# Mutating a nanobody against a Nif11 domain-containing protein

The starting design is a 126-residue nanobody that rests its CDR3 loop against the helices of a Nif11 domain-containing protein from Pseudomonadota. All structures and binding effects here, however plausible, are computed rather than measured.

Target: MESLLEELAQRWSDIFAALARGDDVPIARRLRTEGMMEAAVLVSAATREELDAAMDAQYTQVNGRAIGDEFDADWREFFPFPQIPAMGQRAPVFPSTRD

Starting binder: QVQLVESGGGLVQAGGSLRLSCAASGRTSKTDSMGWFRQAPGKEREIVGAIFWDDGETYYADSVRGRVTISRDYAQNTVYLQMNSLKPEDTAVYYCAALNVSSIRFLRHYLFYAYWGQGTQVTVSS

Backbone model:
């Protein structure tokens, strides 16, 4: 789990940093990272909660704001696990309870 | 946004005591707990201990158990790390950090902490 989380943390950080600079992230890089997240849960190497918490920590370190502050508290309804949240990369689904 | 500022580091003789402080500002419901970490040169950042804001429950790493106490001043939004019986191996940069989610499962690993202070050097002379 620790080395998997370290690798994922680096990949999340790289993706978020690129997006923060206004760079595109190639779809293959995003999907590969999402596949690693899904596989980790499938084989019980990590829980969804653990992955979301670690990803949010990387997002916050890069952007100064938590994912829920950027995309609303129920952001996983818009970006179902294992989707990595990004503006303009996926069709939005507006939350029923938050602006 | 949470901002964390550590203070109280310095040089202390082996066997001595030191109290570190971490002033937090901008705390939200998402920062339910605060952790103290340390990092010696060439080593991975490691947990020292943590405290929950609401009830004051604490966790301590085995390497420091019995020698440290973490406390909080809820009114001043400050946490403290009291270190006693200091040893040269306690020499490190000490970091205050805020956990981004409220779960005791995440207290031990630095990868779950979203907010970090700048660090304060503690040096224990023999």
């Amino acid at each position: 789990m620790e080395s998997l989380l370290e690798e994922l943390a680096q990949r999340w950080s790289d993706i978020f940093a690129a997006l923060a600079r206004g760079d595109d992230v190639p779809i293959a890089r995003r999907l590969r990272t999402e596949g690693m997240m899904e596989a980790a849960v499938l084989v019980s190497a990590a829980t969804r909660e653990e992955l979301d918490a670690a990803m949010d920590a990387q997002y916050t370190q890069v952007n100064g704001r938590a994912i829920g502050d950027e995309f609303d508290a129920d952001w996983r309804e818009f970006f179902p696990f294992p989707q990595i949240p990004a503006m303009g990369q996926r069709a939005p689904v507006f939350p029923s309870t938050r602006d | 946004q949470v901002q964390l500022v550590e203070s109280g580091g310095g040089l202390v003789q082996a066997g001595g005591s030191l109290r570190l402080s971490c002033a937090a500002s901008g705390r939200t419901s998402k920062t339910d707990s605060m952790g103290w970490f340390r990092q010696a040169p060439g080593k991975e950042r490691e947990i020292v201990g943590a405290i929950f804001w609401d009830d004051g429950e604490t966790y301590y790493a085995d390497s420091v158990r019995g020698r440290v106490t973490i406390s909080r001043d809820y009114a001043q939004n400050t946490v403290y790390l009291q270190m006693n019986s200091l040893k040269p191996e306690d020499t490190a940069v000490y970091y205050c950090a805020a956990l981004n989610v409220s779960s005791i499962r995440f207290l031990r690993h630095y990868l779950f902490y979203a907010y970090w202070g700048q660090g304060t050097q503690v040096t224990v002379s023999s």

Numbering is sequential along each chain, without an antibody scheme. Binder His109 lies against target Glu2, and Leu111 against target Leu5, Glu6 and Ala9. Binder Phe106 and Phe112 cover the target around Glu50 and Ala53, while Arg105 forms a salt bridge with that glutamate. Binder Tyr113, Ala114 and Tyr115 meet the target stretch from Ala57 to Gln61.

Each mutant is made from, and compared with, the best design so far, called the template.

## Arginine in place of Lys30, tyrosine in place of His109 and Leu111

For this binder, these mutations are predicted to help binding. In CDR1, Arg30 forms a salt bridge with target Asp69, which lysine only grazes. Tyr109 adds a hydrogen bond to target Glu2. Tyr111 gives up target Ala9 but gains a backbone hydrogen bond to target Gln58, while binder Phe112 leaves target Leu5. The polar gains plausibly outweigh the lost packing. This mutant becomes the template.

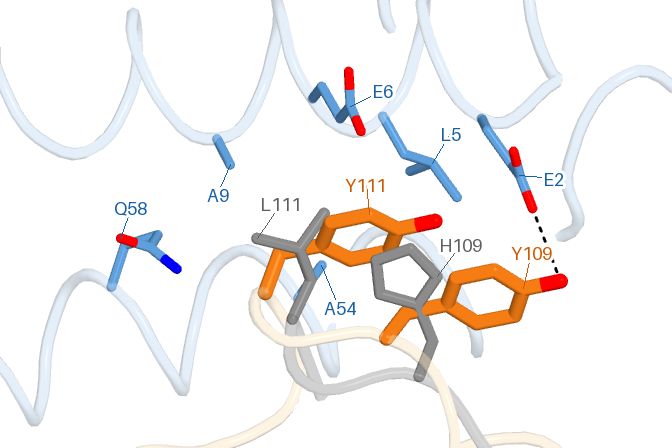
Binder Tyr111 and Tyr109 (orange) replace leucine and histidine (gray) near target Glu2, Leu5, Glu6 and Gln58 (blue). Only one of the repeated predictions is pictured each time, with dashes for its possible hydrogen bonds; the text counts only contacts that most of the models share.

## Tyrosine in place of Arg30, threonine in place of Tyr111, glutamine in place of Tyr115

This variant behaves in the model as a severely compromised binder, with no reliable placement. The mutations remove the charge paired with target Asp69 and the rings lying on target Leu5 and Thr60, and any of these losses could matter.

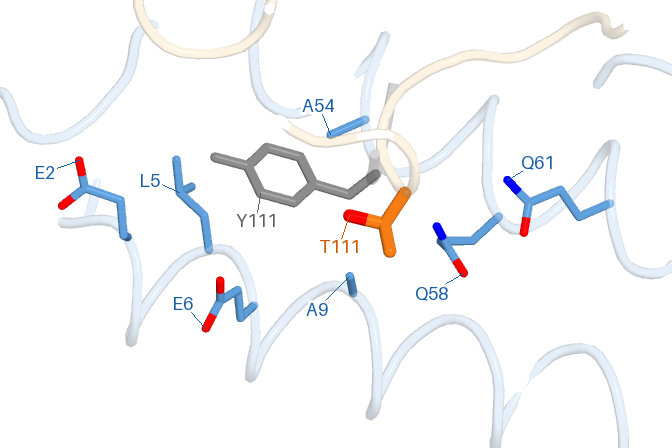
Threonine in place of binder Tyr111, near target Leu5, Glu6 and Gln58.

## Serine in place of Tyr109, tryptophan in place of Tyr111, phenylalanine in place of Tyr115

This mutant's complex with the target is predicted to be less tight than the template's. Its geometry is uncertain, but serine may be too short to reach target Glu2, and tryptophan too bulky beside target Leu5 and Glu6.

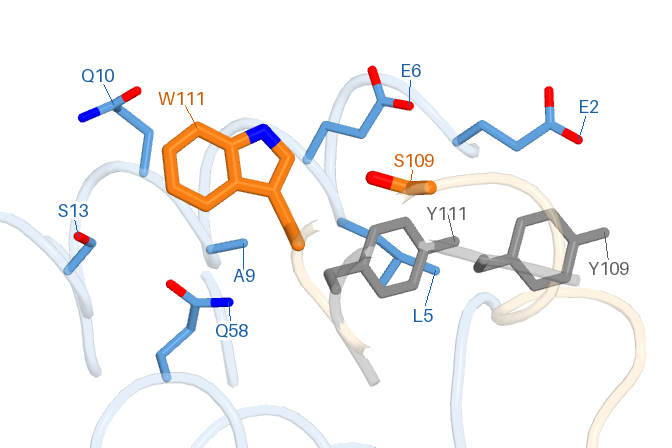
Binder mutations to Trp111 and Ser109, with target Glu2, Leu5 and Glu6.

## Leucine in place of Tyr111, lysine in place of Phe112, arginine in place of Tyr113

This mutant's affinity is estimated to be far below the template's, and no dependable pose emerges. Binder Phe112 normally covers target Ala53 and Ala54, a nonpolar patch that probably suits a ring better than a charged lysine.

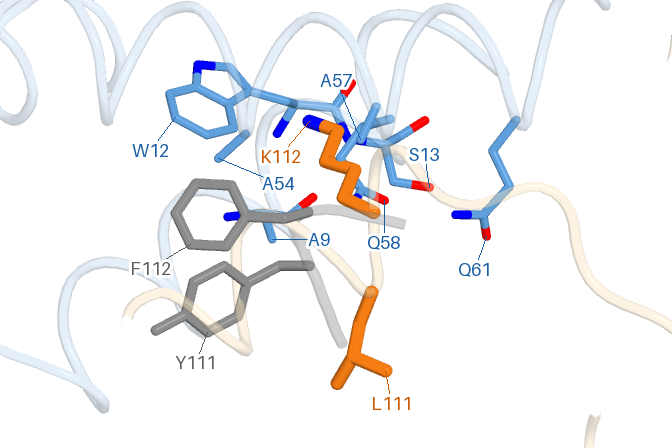
Binder mutations to Lys112 and Leu111, overlaid on the template's pose near target Ala9, Ala54 and Gln58.

## Serine in place of Arg30 and Tyr109, leucine in place of Tyr111

For this binder, the combination is expected to hinder binding. Neither short serine holds a lasting contact, so the salt bridge to target Asp69 and the hydrogen bond to target Glu2 disappear. Leu111 still rests on target Leu5 and Glu6 but lacks the backbone bond to Gln58. Losing these polar links together probably explains the decline.

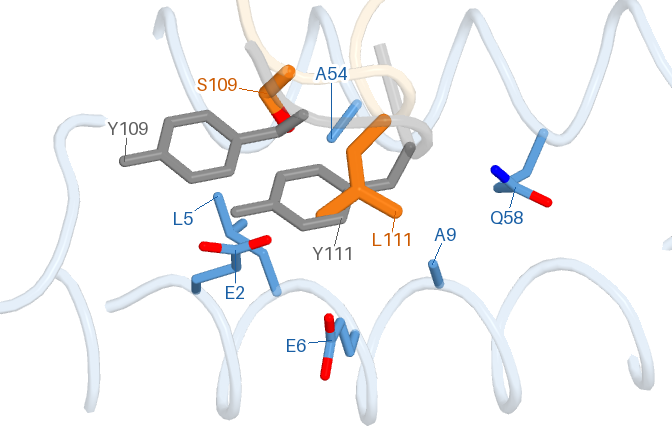
Binder mutations to Leu111 and Ser109, beside target Glu2, Leu5, Glu6 and Gln58.

## Tyrosine in place of Arg105, phenylalanine in place of Tyr109, histidine in place of Tyr111

This variant is modelled as a much poorer binder, and its contacts cannot be trusted. Tyr105 has no charge to pair with target Glu50, Phe109 has no hydroxyl to offer target Glu2, and His111 presents less nonpolar surface for target Leu5.

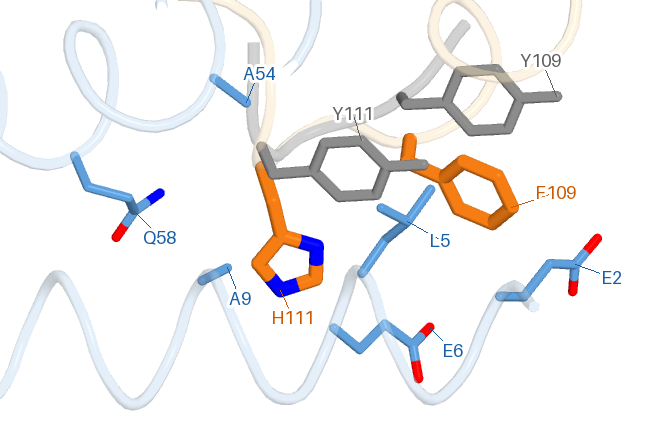
Binder mutations to His111 and Phe109, near target Glu2, Leu5 and Glu6.

## Asparagine in place of Tyr111, tyrosine in place of Phe112, phenylalanine in place of Tyr115

The computed complex is far less tight than the template's, with no settled arrangement. Small, polar asparagine may cover target Leu5 poorly, and the added hydroxyl at binder position 112 may lack a partner near target Ala53 and Ala54.

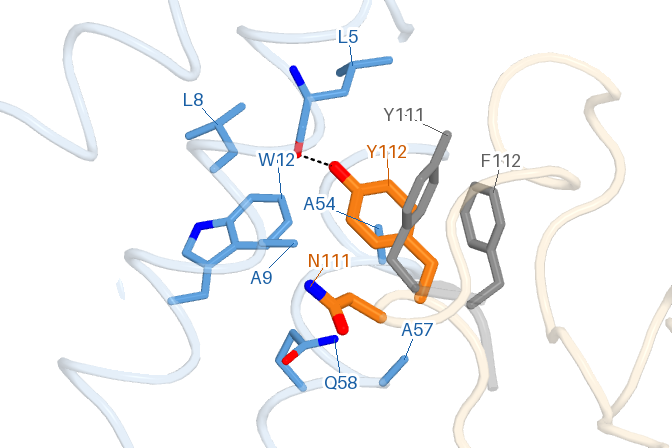
Binder mutations to Tyr112 and Asn111, with target Leu5, Ala54 and Gln58.

## Tyrosine in place of Arg105, threonine in place of Tyr111, asparagine in place of Ala114

Affinity is estimated to be much lower than the template's. The pose is unresolved, but the binder loses both its charged partner for target Glu50 and its ring on target Leu5. Asn114 may also crowd target Ala57 and Thr60.

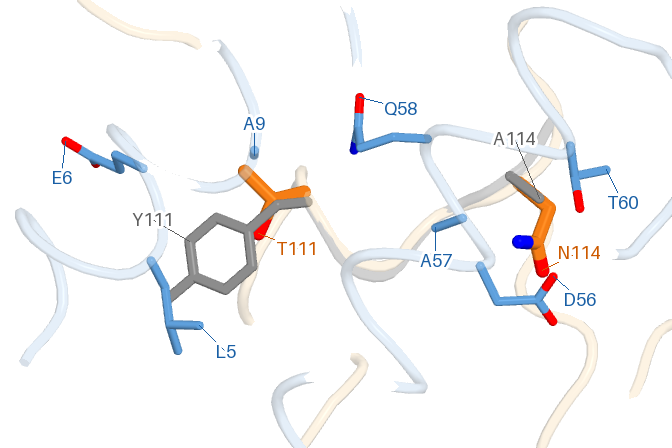
Binder mutations to Thr111 and Asn114, overlaid on the template's pose near target Leu5, Ala57 and Thr60.

## Leucine in place of Tyr113, glycine in place of Ala114, methionine in place of Tyr115

For this binder, these mutations are predicted to hinder binding greatly, leaving no credible pose. In the template, Ala114 and Tyr115 rest on target Thr60, while Tyr113 only skims target Ala57 and Gln61. Removing two rings around a newly flexible glycine may loosen this end of CDR3.

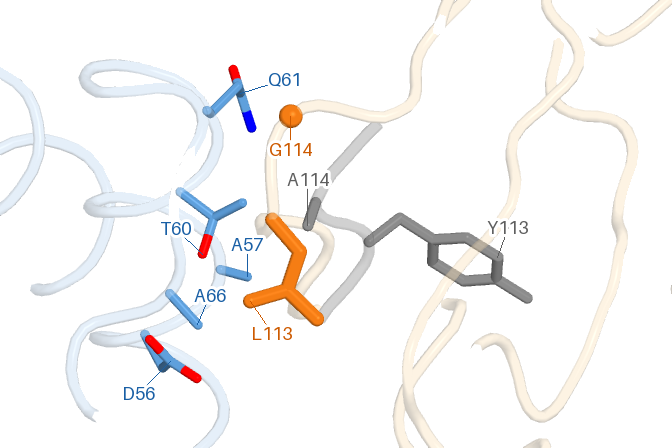
Binder mutations to Gly114 and Leu113, overlaid on the template's pose by target Ala57, Thr60 and Gln61.

## Leucine in place of Phe106, asparagine in place of Tyr110, lysine in place of Phe112

This variant behaves computationally as a far weaker binder that cannot be placed with confidence. Three rings go at once, one from target Glu6 and two from around target Glu50 and Ala53, which probably strips away much of the packing.

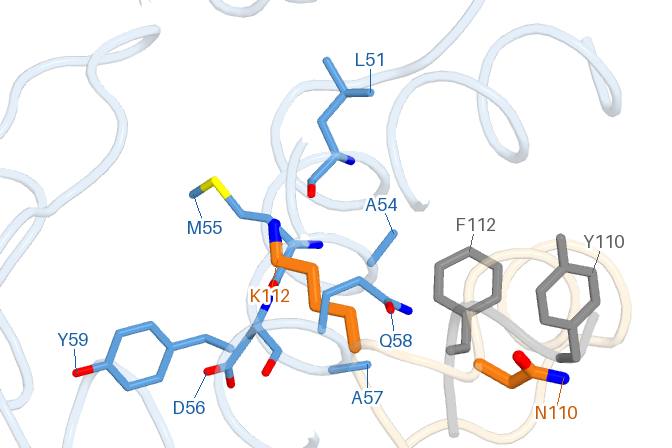
Binder mutations to Lys112 and Asn110, overlaid on the template's pose with target Ala54, Ala57 and Gln58.

## Glycine in place of Arg105, threonine in place of Tyr109, arginine in place of Tyr110

This complex is expected to hold much less tightly than the template's, and its structure is uncertain. The side chains that engage target Glu50, Glu2 and Glu6 are all replaced. Arg110 could in principle pair with target Glu6, but any such gain appears insufficient.

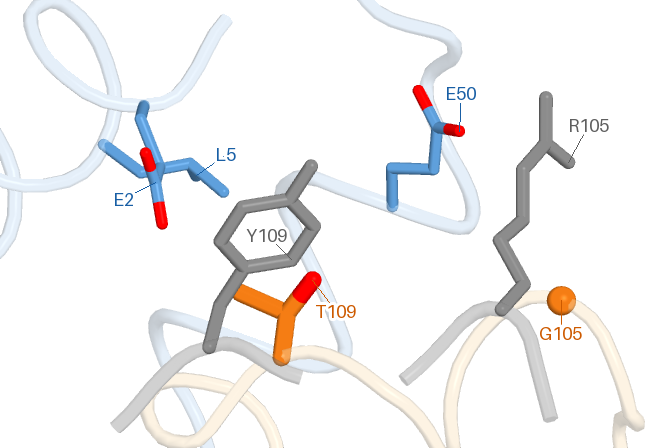
Binder mutations to Thr109 and Gly105, with target Glu2, Leu5 and Glu50.

## Tyrosine in place of Arg105, asparagine in place of Tyr110, aspartate in place of Tyr113

This mutant's estimated affinity falls far below the template's, without a trustworthy pose. Besides losing the ring on target Glu6, the binder sheds a positive charge and gains a negative one, probably a poor match for this acidic surface.

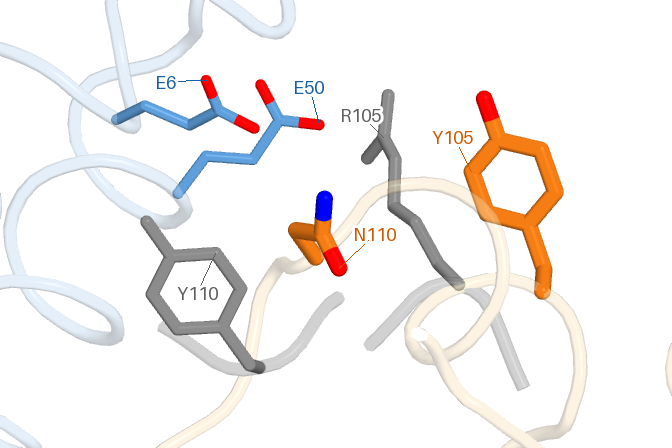
Binder mutations to Tyr105 and Asn110, overlaid on the template's pose beside target Glu6 and Glu50.

## Arginine in place of Phe52, leucine in place of Trp53, proline in place of Ser102

For this binder, the mutations are predicted to help binding. The contacts do not explain why, since neither the CDR2 pair nor position 102 in CDR3 steadily touches the target, before or after. Proline might stiffen CDR3, but that is conjecture. This mutant becomes the template.

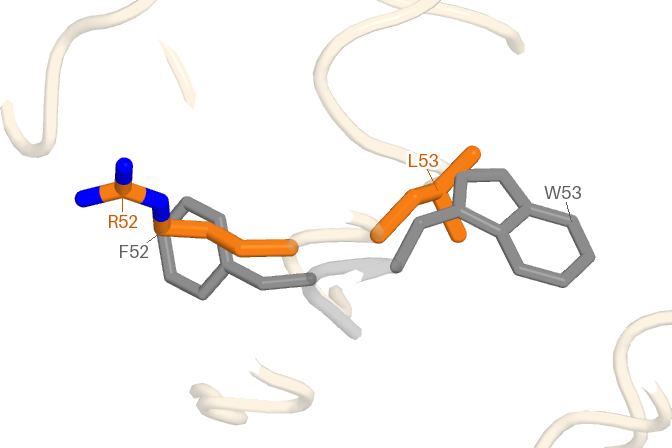
Binder mutations to Arg52 and Leu53, with no target residue near enough to draw.

## Glycine in place of Arg105, lysine in place of Tyr109, proline in place of Ala114

This variant is modelled as a heavily compromised binder of uncertain placement. Glycine cannot keep the salt bridge to target Glu50, and lysine replaces the ring on target Glu2. Proline may also distort the binder's backbone beside target Ala57 and Thr60.

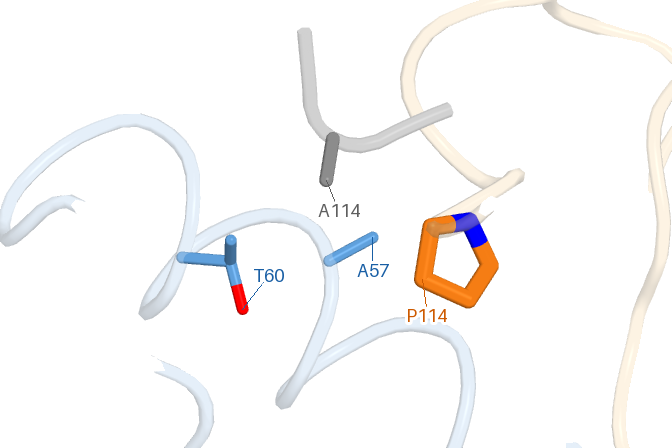
Proline in place of binder Ala114, near target Ala57 and Thr60.

## Lysine in place of Phe106, phenylalanine in place of Tyr111, glycine in place of Ala114

This complex is predicted to bind more tightly than the template's. Lys106 exchanges contact with target Ala53 for target Met1 and forms a salt bridge with target Glu50, while binder Arg105 and Arg30 lose their bridges. Phe111 keeps tyrosine's packing and backbone hydrogen bond, so those contacts need no hydroxyl.

Gly114 only brushes the surface that alanine rests on, but binder Asn100 gains a hydrogen bond to target Asp56, and binder Val101 and Ile104 settle on target Ala53 and Glu50, respectively. The loop appears to reseat, though no single mutation can take the credit. This mutant becomes the template.

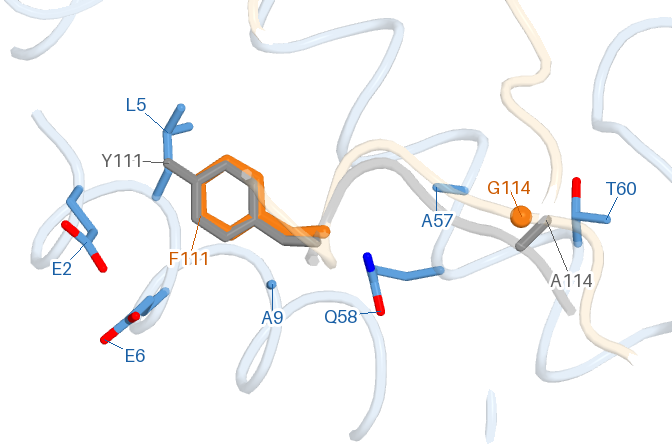
Binder mutations to Phe111 and Gly114, with target Leu5, Glu6, Ala57, Gln58 and Thr60.

## Leucine in place of Ile104, phenylalanine in place of Tyr113, aspartate in place of Gly114

Affinity is estimated to be far lower than the template's, and no clear pose results. Asp114 may crowd target Ala57 and Thr60 or be repelled by target Asp56, and Leu104 reshapes a side chain resting on target Glu50 and Ala53. Binder Tyr113 makes a backbone hydrogen bond with target Gln61, which phenylalanine could in principle retain.

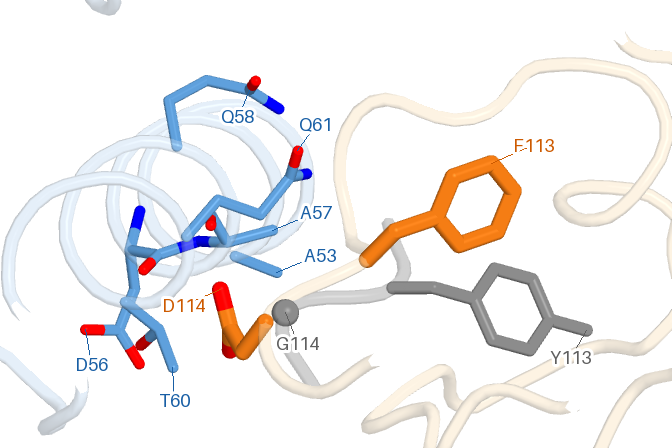
Binder mutations to Phe113 and Asp114, overlaid on the template's pose near target Asp56, Ala57, Thr60 and Gln61.

## The resulting design and the target's preferences

The best design is the template carrying Arg30, Arg52, Leu53, Pro102, Lys106, Tyr109, Phe111 and Gly114. It is predicted to bind far better than the starting design, with a confidently modelled interface.

Final binder: QVQLVESGGGLVQAGGSLRLSCAASGRTSRTDSMGWFRQAPGKEREIVGAIRLDDGETYYADSVRGRVTISRDYAQNTVYLQMNSLKPEDTAVYYCAALNVPSIRKLRYYFFYGYWGQGTQVTVSS

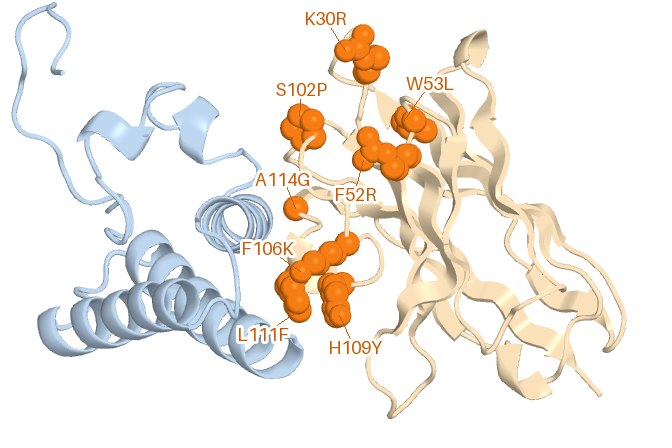
The final complex, with the target pale blue, the binder pale orange and side chains that differ from the start as orange spheres.

The predictions favor an aromatic run in CDR3: Tyr109 on target Met1 and Glu2, Tyr110 on target Glu6, phenylalanine or tyrosine at 111 on target Leu5 and Glu6, and Phe112 over target Glu50, Ala53 and Ala54. They also favor a positive side chain at binder position 105 or 106 to pair with target Glu50, with nonpolar Val101 and Ile104 covering target Ala53.

Binder positions 111 and 113 add backbone hydrogen bonds with target Gln58 and Gln61, and polar Asn100 bonds to target Asp56 and Thr60. Binder position 114 fares best as glycine or alanine, followed by the rings of Tyr115 and Trp116 on target Thr60 and Gln61.

Because every mutant combines mutations, the cautions are inferences. The predictions disfavor swapping the interface rings for small polar side chains, placing lysine at 112, leaving target Glu50 without a positive partner, and putting asparagine, aspartate or proline at binder position 114.